Nanobody mutations against a PaaI family thioesterase

A lysine on a strand stood out at the chosen site on this PaaI family thioesterase from Coriobacteriia: two tyrosines of the starting nanobody leaned against it, and an arginine sat nearby despite sharing its charge. All structures and binding effects described here were computed, and none was measured.

Target sequence: MREDATLEEVQKKFANDHFASDVVGVRIVEASKGHAICELDVEDRLRNEKGGIMGGAIFTLADFAIVAASAIGQEASVSVNINIEFMSATKGDKLIAEASVDKEGRHLAFYNCFVKDSLGRPIARVTATVMHVA

Starting nanobody: EVQLVESGGGLVQPGGSLRLSCTTSTSGVIIFLNGWYRQAPGKQRELVASILRHGTTRYADSMKGRFTISRDNARNTVFLEMNNLTTEDTAVYYCNALARPGDPLVDYYWGQGTQVTVSS

Predicted starting complex, target first:
Amino acid sequence: MREDATLEEVQKKFANDHFASDVVGVRIVEASKGHAICELDVEDRLRNEKGGIMGGAIFTLADFAIVAASAIGQEASVSVNINIEFMSATKGDKLIAEASVDKEGRHLAFYNCFVKDSLGRPIARVTATVMHVA
Amino acid sequence: EVQLVESGGGLVQPGGSLRLSCTTSTSGVIIFLNGWYRQAPGKQRELVASILRHGTTRYADSMKGRFTISRDNARNTVFLEMNNLTTEDTAVYYCNALARPGDPLVDYYWGQGTQVTVSS
Repeated sequence: MREDATLEEVQKKFANDHFASDVVGVRIVEASKGHAICELDVEDRLRNEKGGIMGGAIFTLADFAIVAASAIGQEASVSVNINIEFMSATKGDKLIAEASVDKEGRHLAFYNCFVKDSLGRPIARVTATVMHVA
Repeated sequence: EVQLVESGGGLVQPGGSLRLSCTTSTSGVIIFLNGWYRQAPGKQRELVASILRHGTTRYADSMKGRFTISRDNARNTVFLEMNNLTTEDTAVYYCNALARPGDPLVDYYWGQGTQVTVSS
């Protein structure tokens, strides 16, 4: 994706990720090279039988933010490793993921992503290694 | 700290219109998203509309062209134009912002709310 891609172009491209966009419901709020903010509405369909938000939904939110941030200014990339630590239960009505590049190399990039809820609770922390394949 | 002040609420008859305003008093803050929410007595707070920094809008299905969100970036003010109001629109209306005032992470900030009452 071009380094100077607009938010609308990023949103249109990633709307084709139907699992993240349509099934889970992740939205891109901001995206630029090495940085992205995504949000997710907390809805009952995302809850497990105990009432907690499924870890997979939180993971998808964070992964989508990392993918959006790492795709800008890169021809093709793949995630090699993603680690997530779930710190607190979600209590707010929204989740926010903010992804930031820690180190951009020629072949590998290293990302962090923090997930908070709309009450400011620290929900998850994520680290990722992204490989540039082209 | 991000501070949000709503105004424009009040009492209106069915079929009437109101314009809500929400001003961010903190200068120099980047606001990525503004939203309007409402909460009727005994109900959960629900999204009415939201607008991204770059102008993309989102509306709850039940608002169906009656409500319009807009933003004046020069004044750090977001508006909600509400037309053809019914008693079902009676609620406290809240604005919010997703912003980064000095913390490395974004967060949501909420106003105190403004009452809208639609009654004969």

Numbering ran sequentially along each chain, without an antibody scheme. Each candidate carried mutations in the nanobody and was compared with the parent, the best design up to that point.

1. Phe32Leu, in CDR1, was predicted to weaken binding greatly. The phenylalanine had rested on target Glu30 and Ile37, and with leucine the nanobody could not be placed reliably. The broad, flat ring probably covered this patch in a way that a smaller, branched side chain could not.

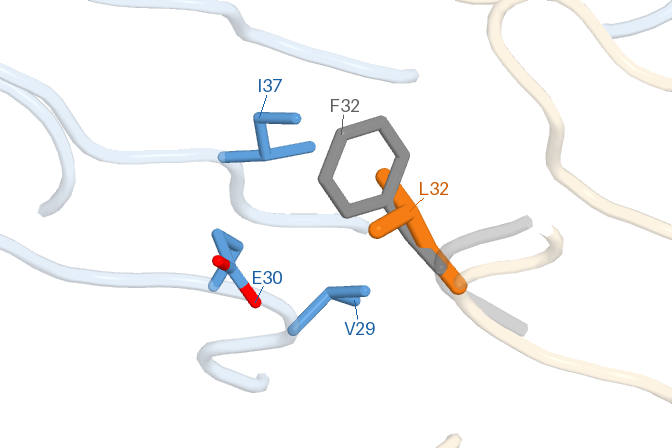
Phe32Leu near target Val29, Glu30 and Ile37, with the old side chain in gray, the new one in orange and target residues in blue. Only one of the repeated predictions is pictured each time, with dashes for its possible hydrogen bonds; the text follows the consensus of the predictions, so the two can differ.

2. Leu33Gly in CDR1 with Leu52Phe in CDR2 ranked worse. Leu33 had only grazed target Val29 and Glu39, while Leu52 had lain against Val29. No dependable binding geometry emerged. Glycine may have loosened its loop, or phenylalanine may have crowded Val29, but the effects could not be separated.

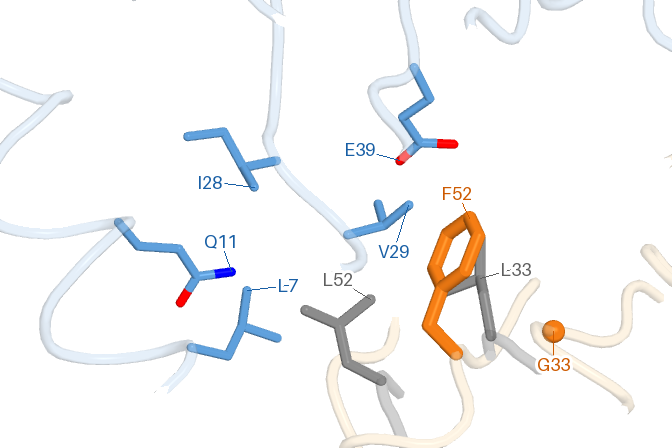
Leu52Phe and Leu33Gly with target Leu7, Gln11, Ile28, Val29 and Glu39.

3. With Arg58Gly in CDR2 and Tyr108His in CDR3, the modelled interaction got much weaker. Arg58 had formed a salt bridge with target Asp41 and lain along Arg27, close to the positive charges of both Arg27 and Lys94. Tyr108 had hydrogen-bonded to target Glu39 and nestled against Lys94, Ile96 and Ser118. Two well-connected side chains changed at once, and the candidate's position on the target was left uncertain.

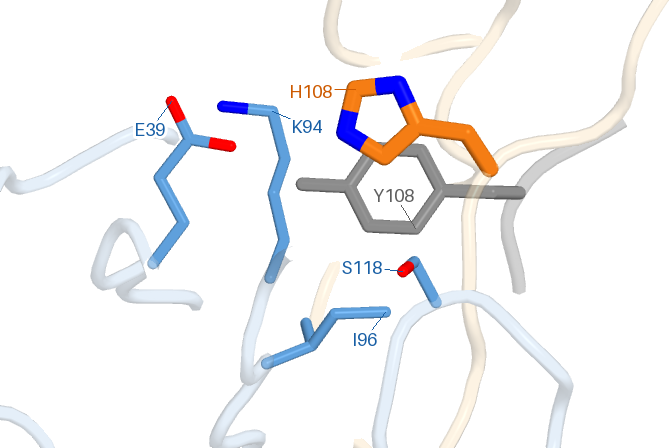
Tyr108His, overlaid on the parent's pose, with target Glu39, Lys94, Ile96 and Ser118.

4. Arg58Gln alone ranked far worse and gave no trustworthy pose. Neutral glutamine would have eased any repulsion from target Arg27 and Lys94, but it was shorter and could not form the salt bridge to Asp41. The arginine's ion pair and packing apparently outweighed the cost of its positive neighbours.

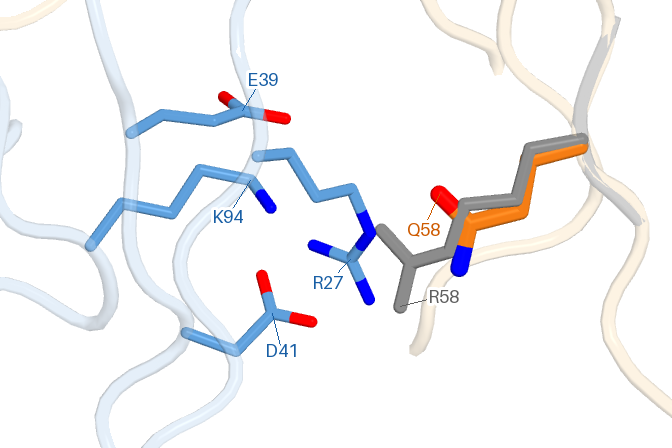
Arg58Gln, overlaid on the parent's pose, with target Arg27, Glu39, Asp41 and Lys94.

5. The CDR2 pair Arg53Lys and Arg58His was expected to hurt badly. The arginines had paired with target Glu30 and Asp41, respectively, and the new complex was too uncertain to read. Lysine kept the charge at position 53, whereas histidine was short and mostly neutral. The loss of Arg58 could have been enough, so the lysine's effect remained unknown.

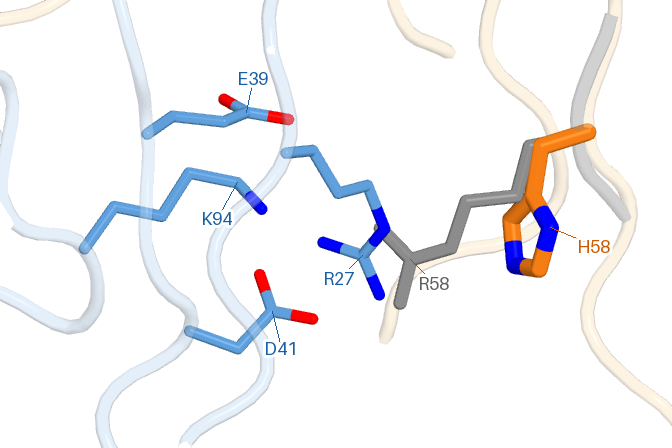
Arg58His, overlaid on the parent's pose, with target Arg27, Glu39, Asp41 and Lys94.

6. Leu33Gln was predicted to strengthen binding. Where leucine had merely brushed target Val29 and Glu39, glutamine made a hydrogen bond to Glu39. An amide likely suited the neighbouring carboxylate better than a hydrocarbon did. This candidate became the parent.

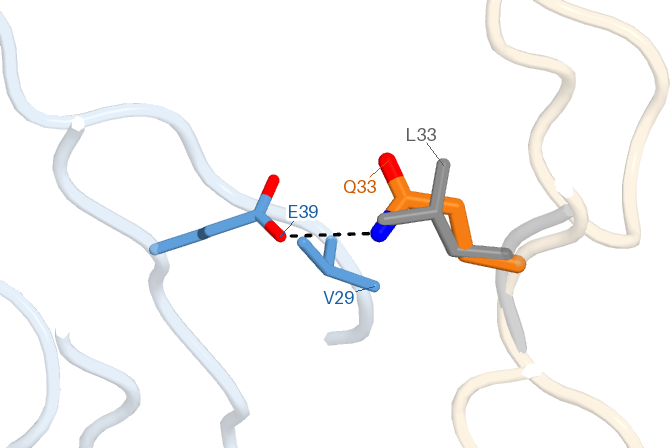
Leu33Gln with target Val29 and Glu39.

7. Arg58His combined with Tyr108Asp ranked far below the new parent, with no reliable placement. The mutations removed both the arginine that paired with target Asp41 and the ring that covered Lys94, Ile96 and Ser118. Aspartate might also have been repelled by target Glu39, although neither mutation's share was isolated.

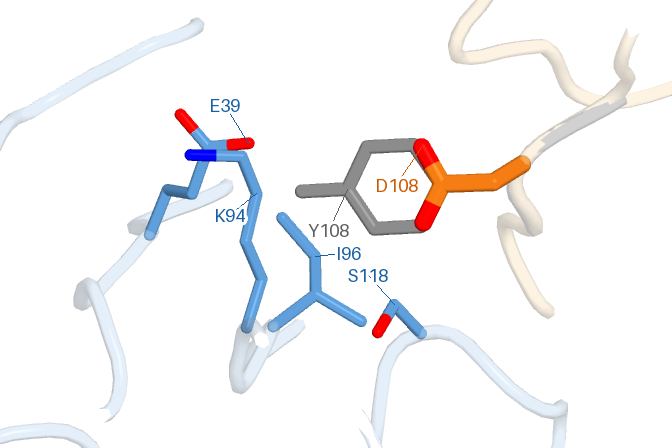
Tyr108Asp, overlaid on the parent's pose, with target Glu39, Lys94, Ile96 and Ser118.

8. For Leu52Gln with Tyr108His, the prediction was much weaker binding. Leu52's contact with target Val29 and Tyr108's hydrogen bond to Glu39 could not be followed into the poorly defined complex. Histidine plausibly lacked the tyrosine's reach and surface. Arg58 was intact this time, but the accompanying glutamine still prevented a clean attribution.

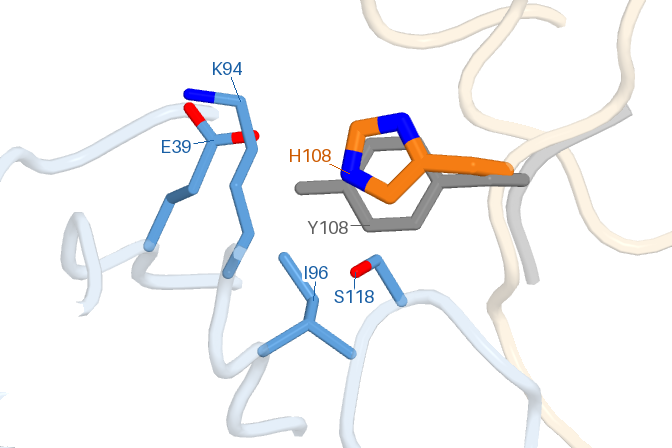
Tyr108His, overlaid on the parent's pose, with target Glu39, Lys94, Ile96 and Ser118.

9. Arg100Thr, in CDR3, made the modelled interaction weaker. The arginine had formed a salt bridge with target Glu98, whereas threonine found no lasting partner, presumably being too short and uncharged. The bridge from nanobody Arg53 to target Glu30 also disappeared, suggesting that the disturbance spread to another loop.

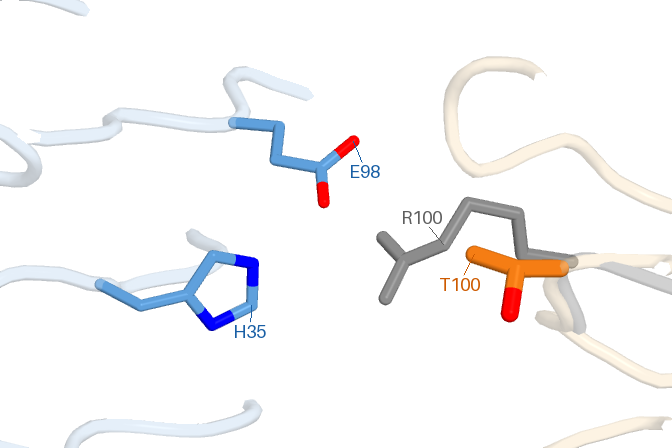
Arg100Thr with target His35 and Glu98.

10. Arg100Pro together with Tyr108Trp was expected to hurt severely, and the pose was unresolved. Proline could not replace the salt bridge to target Glu98 and may have distorted CDR3. Tryptophan offered a larger ring for target Lys94 and Ile96 but lacked the hydroxyl suited to Glu39. Either mutation could have contributed.

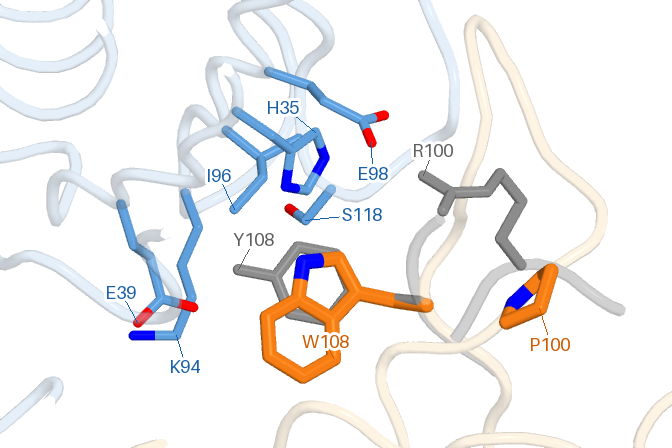
Tyr108Trp and Arg100Pro, overlaid on the parent's pose, with target His35, Glu39, Lys94, Ile96, Glu98 and Ser118.

11. Pro101Lys and Asp107Ser, both in CDR3, ranked better. Position 101 made no persistent contact before or after. At 107, a salt bridge to target Lys116 gave way to a serine hydrogen bond, and nanobody Val106 gained a backbone hydrogen bond to the same lysine. The loop may have settled more closely through either mutation. Both joined Gln33 in the parent.

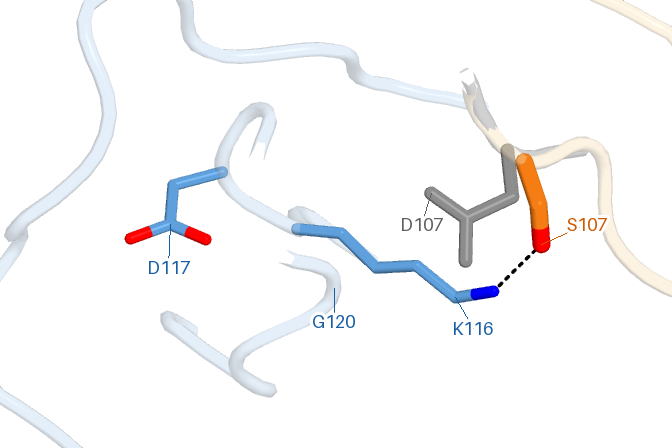
Asp107Ser with target Lys116, Asp117 and Gly120.

12. Leu52Ile with Tyr108Arg was predicted to weaken binding sharply, leaving no credible pose. Isoleucine moved the branch point of the side chain that had touched target Val29. Arginine could in principle have paired with target Glu39, but it replaced an aromatic ring with a positive charge beside Lys94. That seemed the likelier cause, though it was not tested alone.

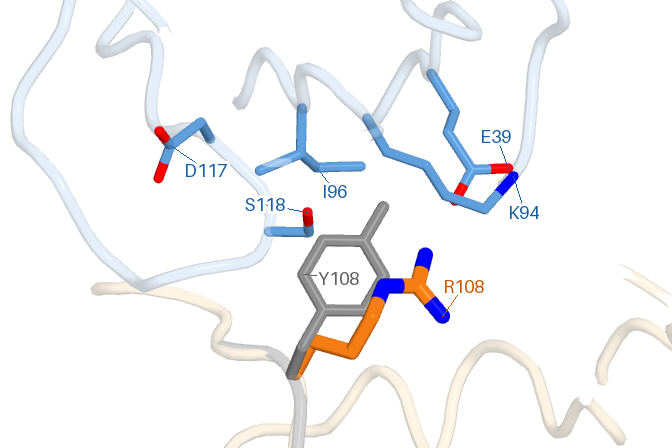
Tyr108Arg, overlaid on the parent's pose, with target Glu39, Lys94, Ile96, Asp117 and Ser118.

13. The CDR3 mutations Leu98Asn and Pro104Glu ranked worse. Asn98 kept the leucine's contact with target Ile96 and added a hydrogen bond to Glu39, while Glu104 lost the proline's faint touch on target Glu98. Nanobody Tyr108 gained a hydrogen bond to the backbone of target Leu95 and packing against Asp117. Nanobody Val106 reached target Ile96 but lost its backbone bond to Lys116. That loss, or a polar group beside Ile96, may have offset the gains; the contacts did not settle it.

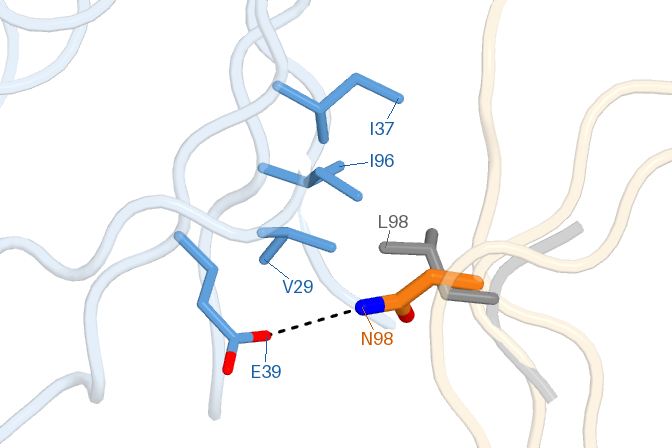
Leu98Asn with target Val29, Ile37, Glu39 and Ile96.

14. Leu52Thr with Pro104Glu was expected to help. Threonine kept the contact with target Val29 and added Leu7, while nanobody Gln33 now packed against Val29 and Thr56 against target Gln11. Glu104 again traded a glancing contact with target Glu98 for no stable partner. The smaller residue at 52 may have let CDR2 approach the target's helix, although an indirect contribution from Glu104 remained possible. Both mutations passed into the parent.

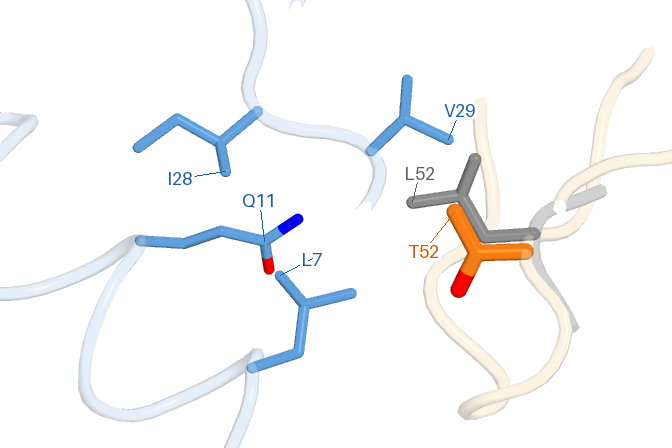
Leu52Thr with target Leu7, Gln11, Ile28 and Val29.

15. Under Phe32Arg and Leu98Ile, the modelled interaction became far weaker and the pose doubtful. Phe32 had covered target Glu30 and Ile37, and Leu98 had pressed on Ile96. Arginine's possible attraction to Glu30 did not rescue the candidate. As with leucine at 32, losing the ring was a plausible cause, but isoleucine's different branching could also have mattered.

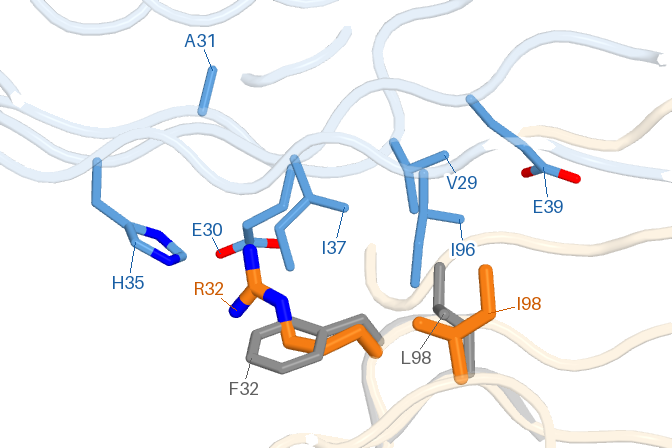
Phe32Arg and Leu98Ile, overlaid on the parent's pose, with target Val29, Glu30, Ala31, His35, Ile37, Glu39 and Ile96.

Candidate 14 was the best overall, carrying Leu33Gln, Leu52Thr, Pro101Lys, Pro104Glu and Asp107Ser. It ranked far better than the starting nanobody, and its interface was predicted with confidence.

Final nanobody: EVQLVESGGGLVQPGGSLRLSCTTSTSGVIIFQNGWYRQAPGKQRELVASITRHGTTRYADSMKGRFTISRDNARNTVFLEMNNLTTEDTAVYYCNALARKGDELVSYYWGQGTQVTVSS

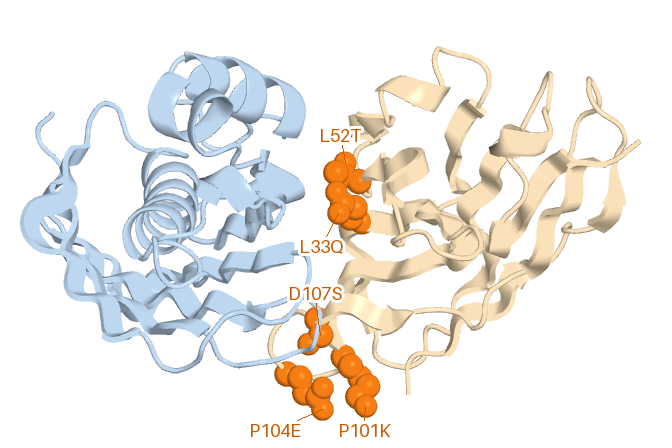
The whole final complex, with the target in pale blue, the nanobody in pale orange and side chains differing from the start as orange spheres.

The predictions favored a binder that covered the target's strands with aromatic and aliphatic side chains and met its acids with arginines. Single mutations gave the clearest support to Phe32 over target Glu30 and Ile37, Arg58 against Asp41, Arg100 against Glu98, and the Gln33 amide beside Glu39. Tyrosine was preferred at 108, spanning target Glu39, Lys94, Ile96 and Ser118, although it was only ever replaced alongside another mutation.

Paired mutations pointed more tentatively to a small threonine at 52 near target Leu7 and Val29, leucine at 98 on Ile96, and serine at 107 with the Val106 backbone engaging Lys116. The best model also retained Arg53 and His54 at target Glu30, Leu105 on Phe114 and Lys116, and framework Tyr37 on Lys94. The predictions argued against giving up the rings at 32 and 108, against removing Arg58 to relieve like-charge repulsion, and against losing the charge and reach of Arg100.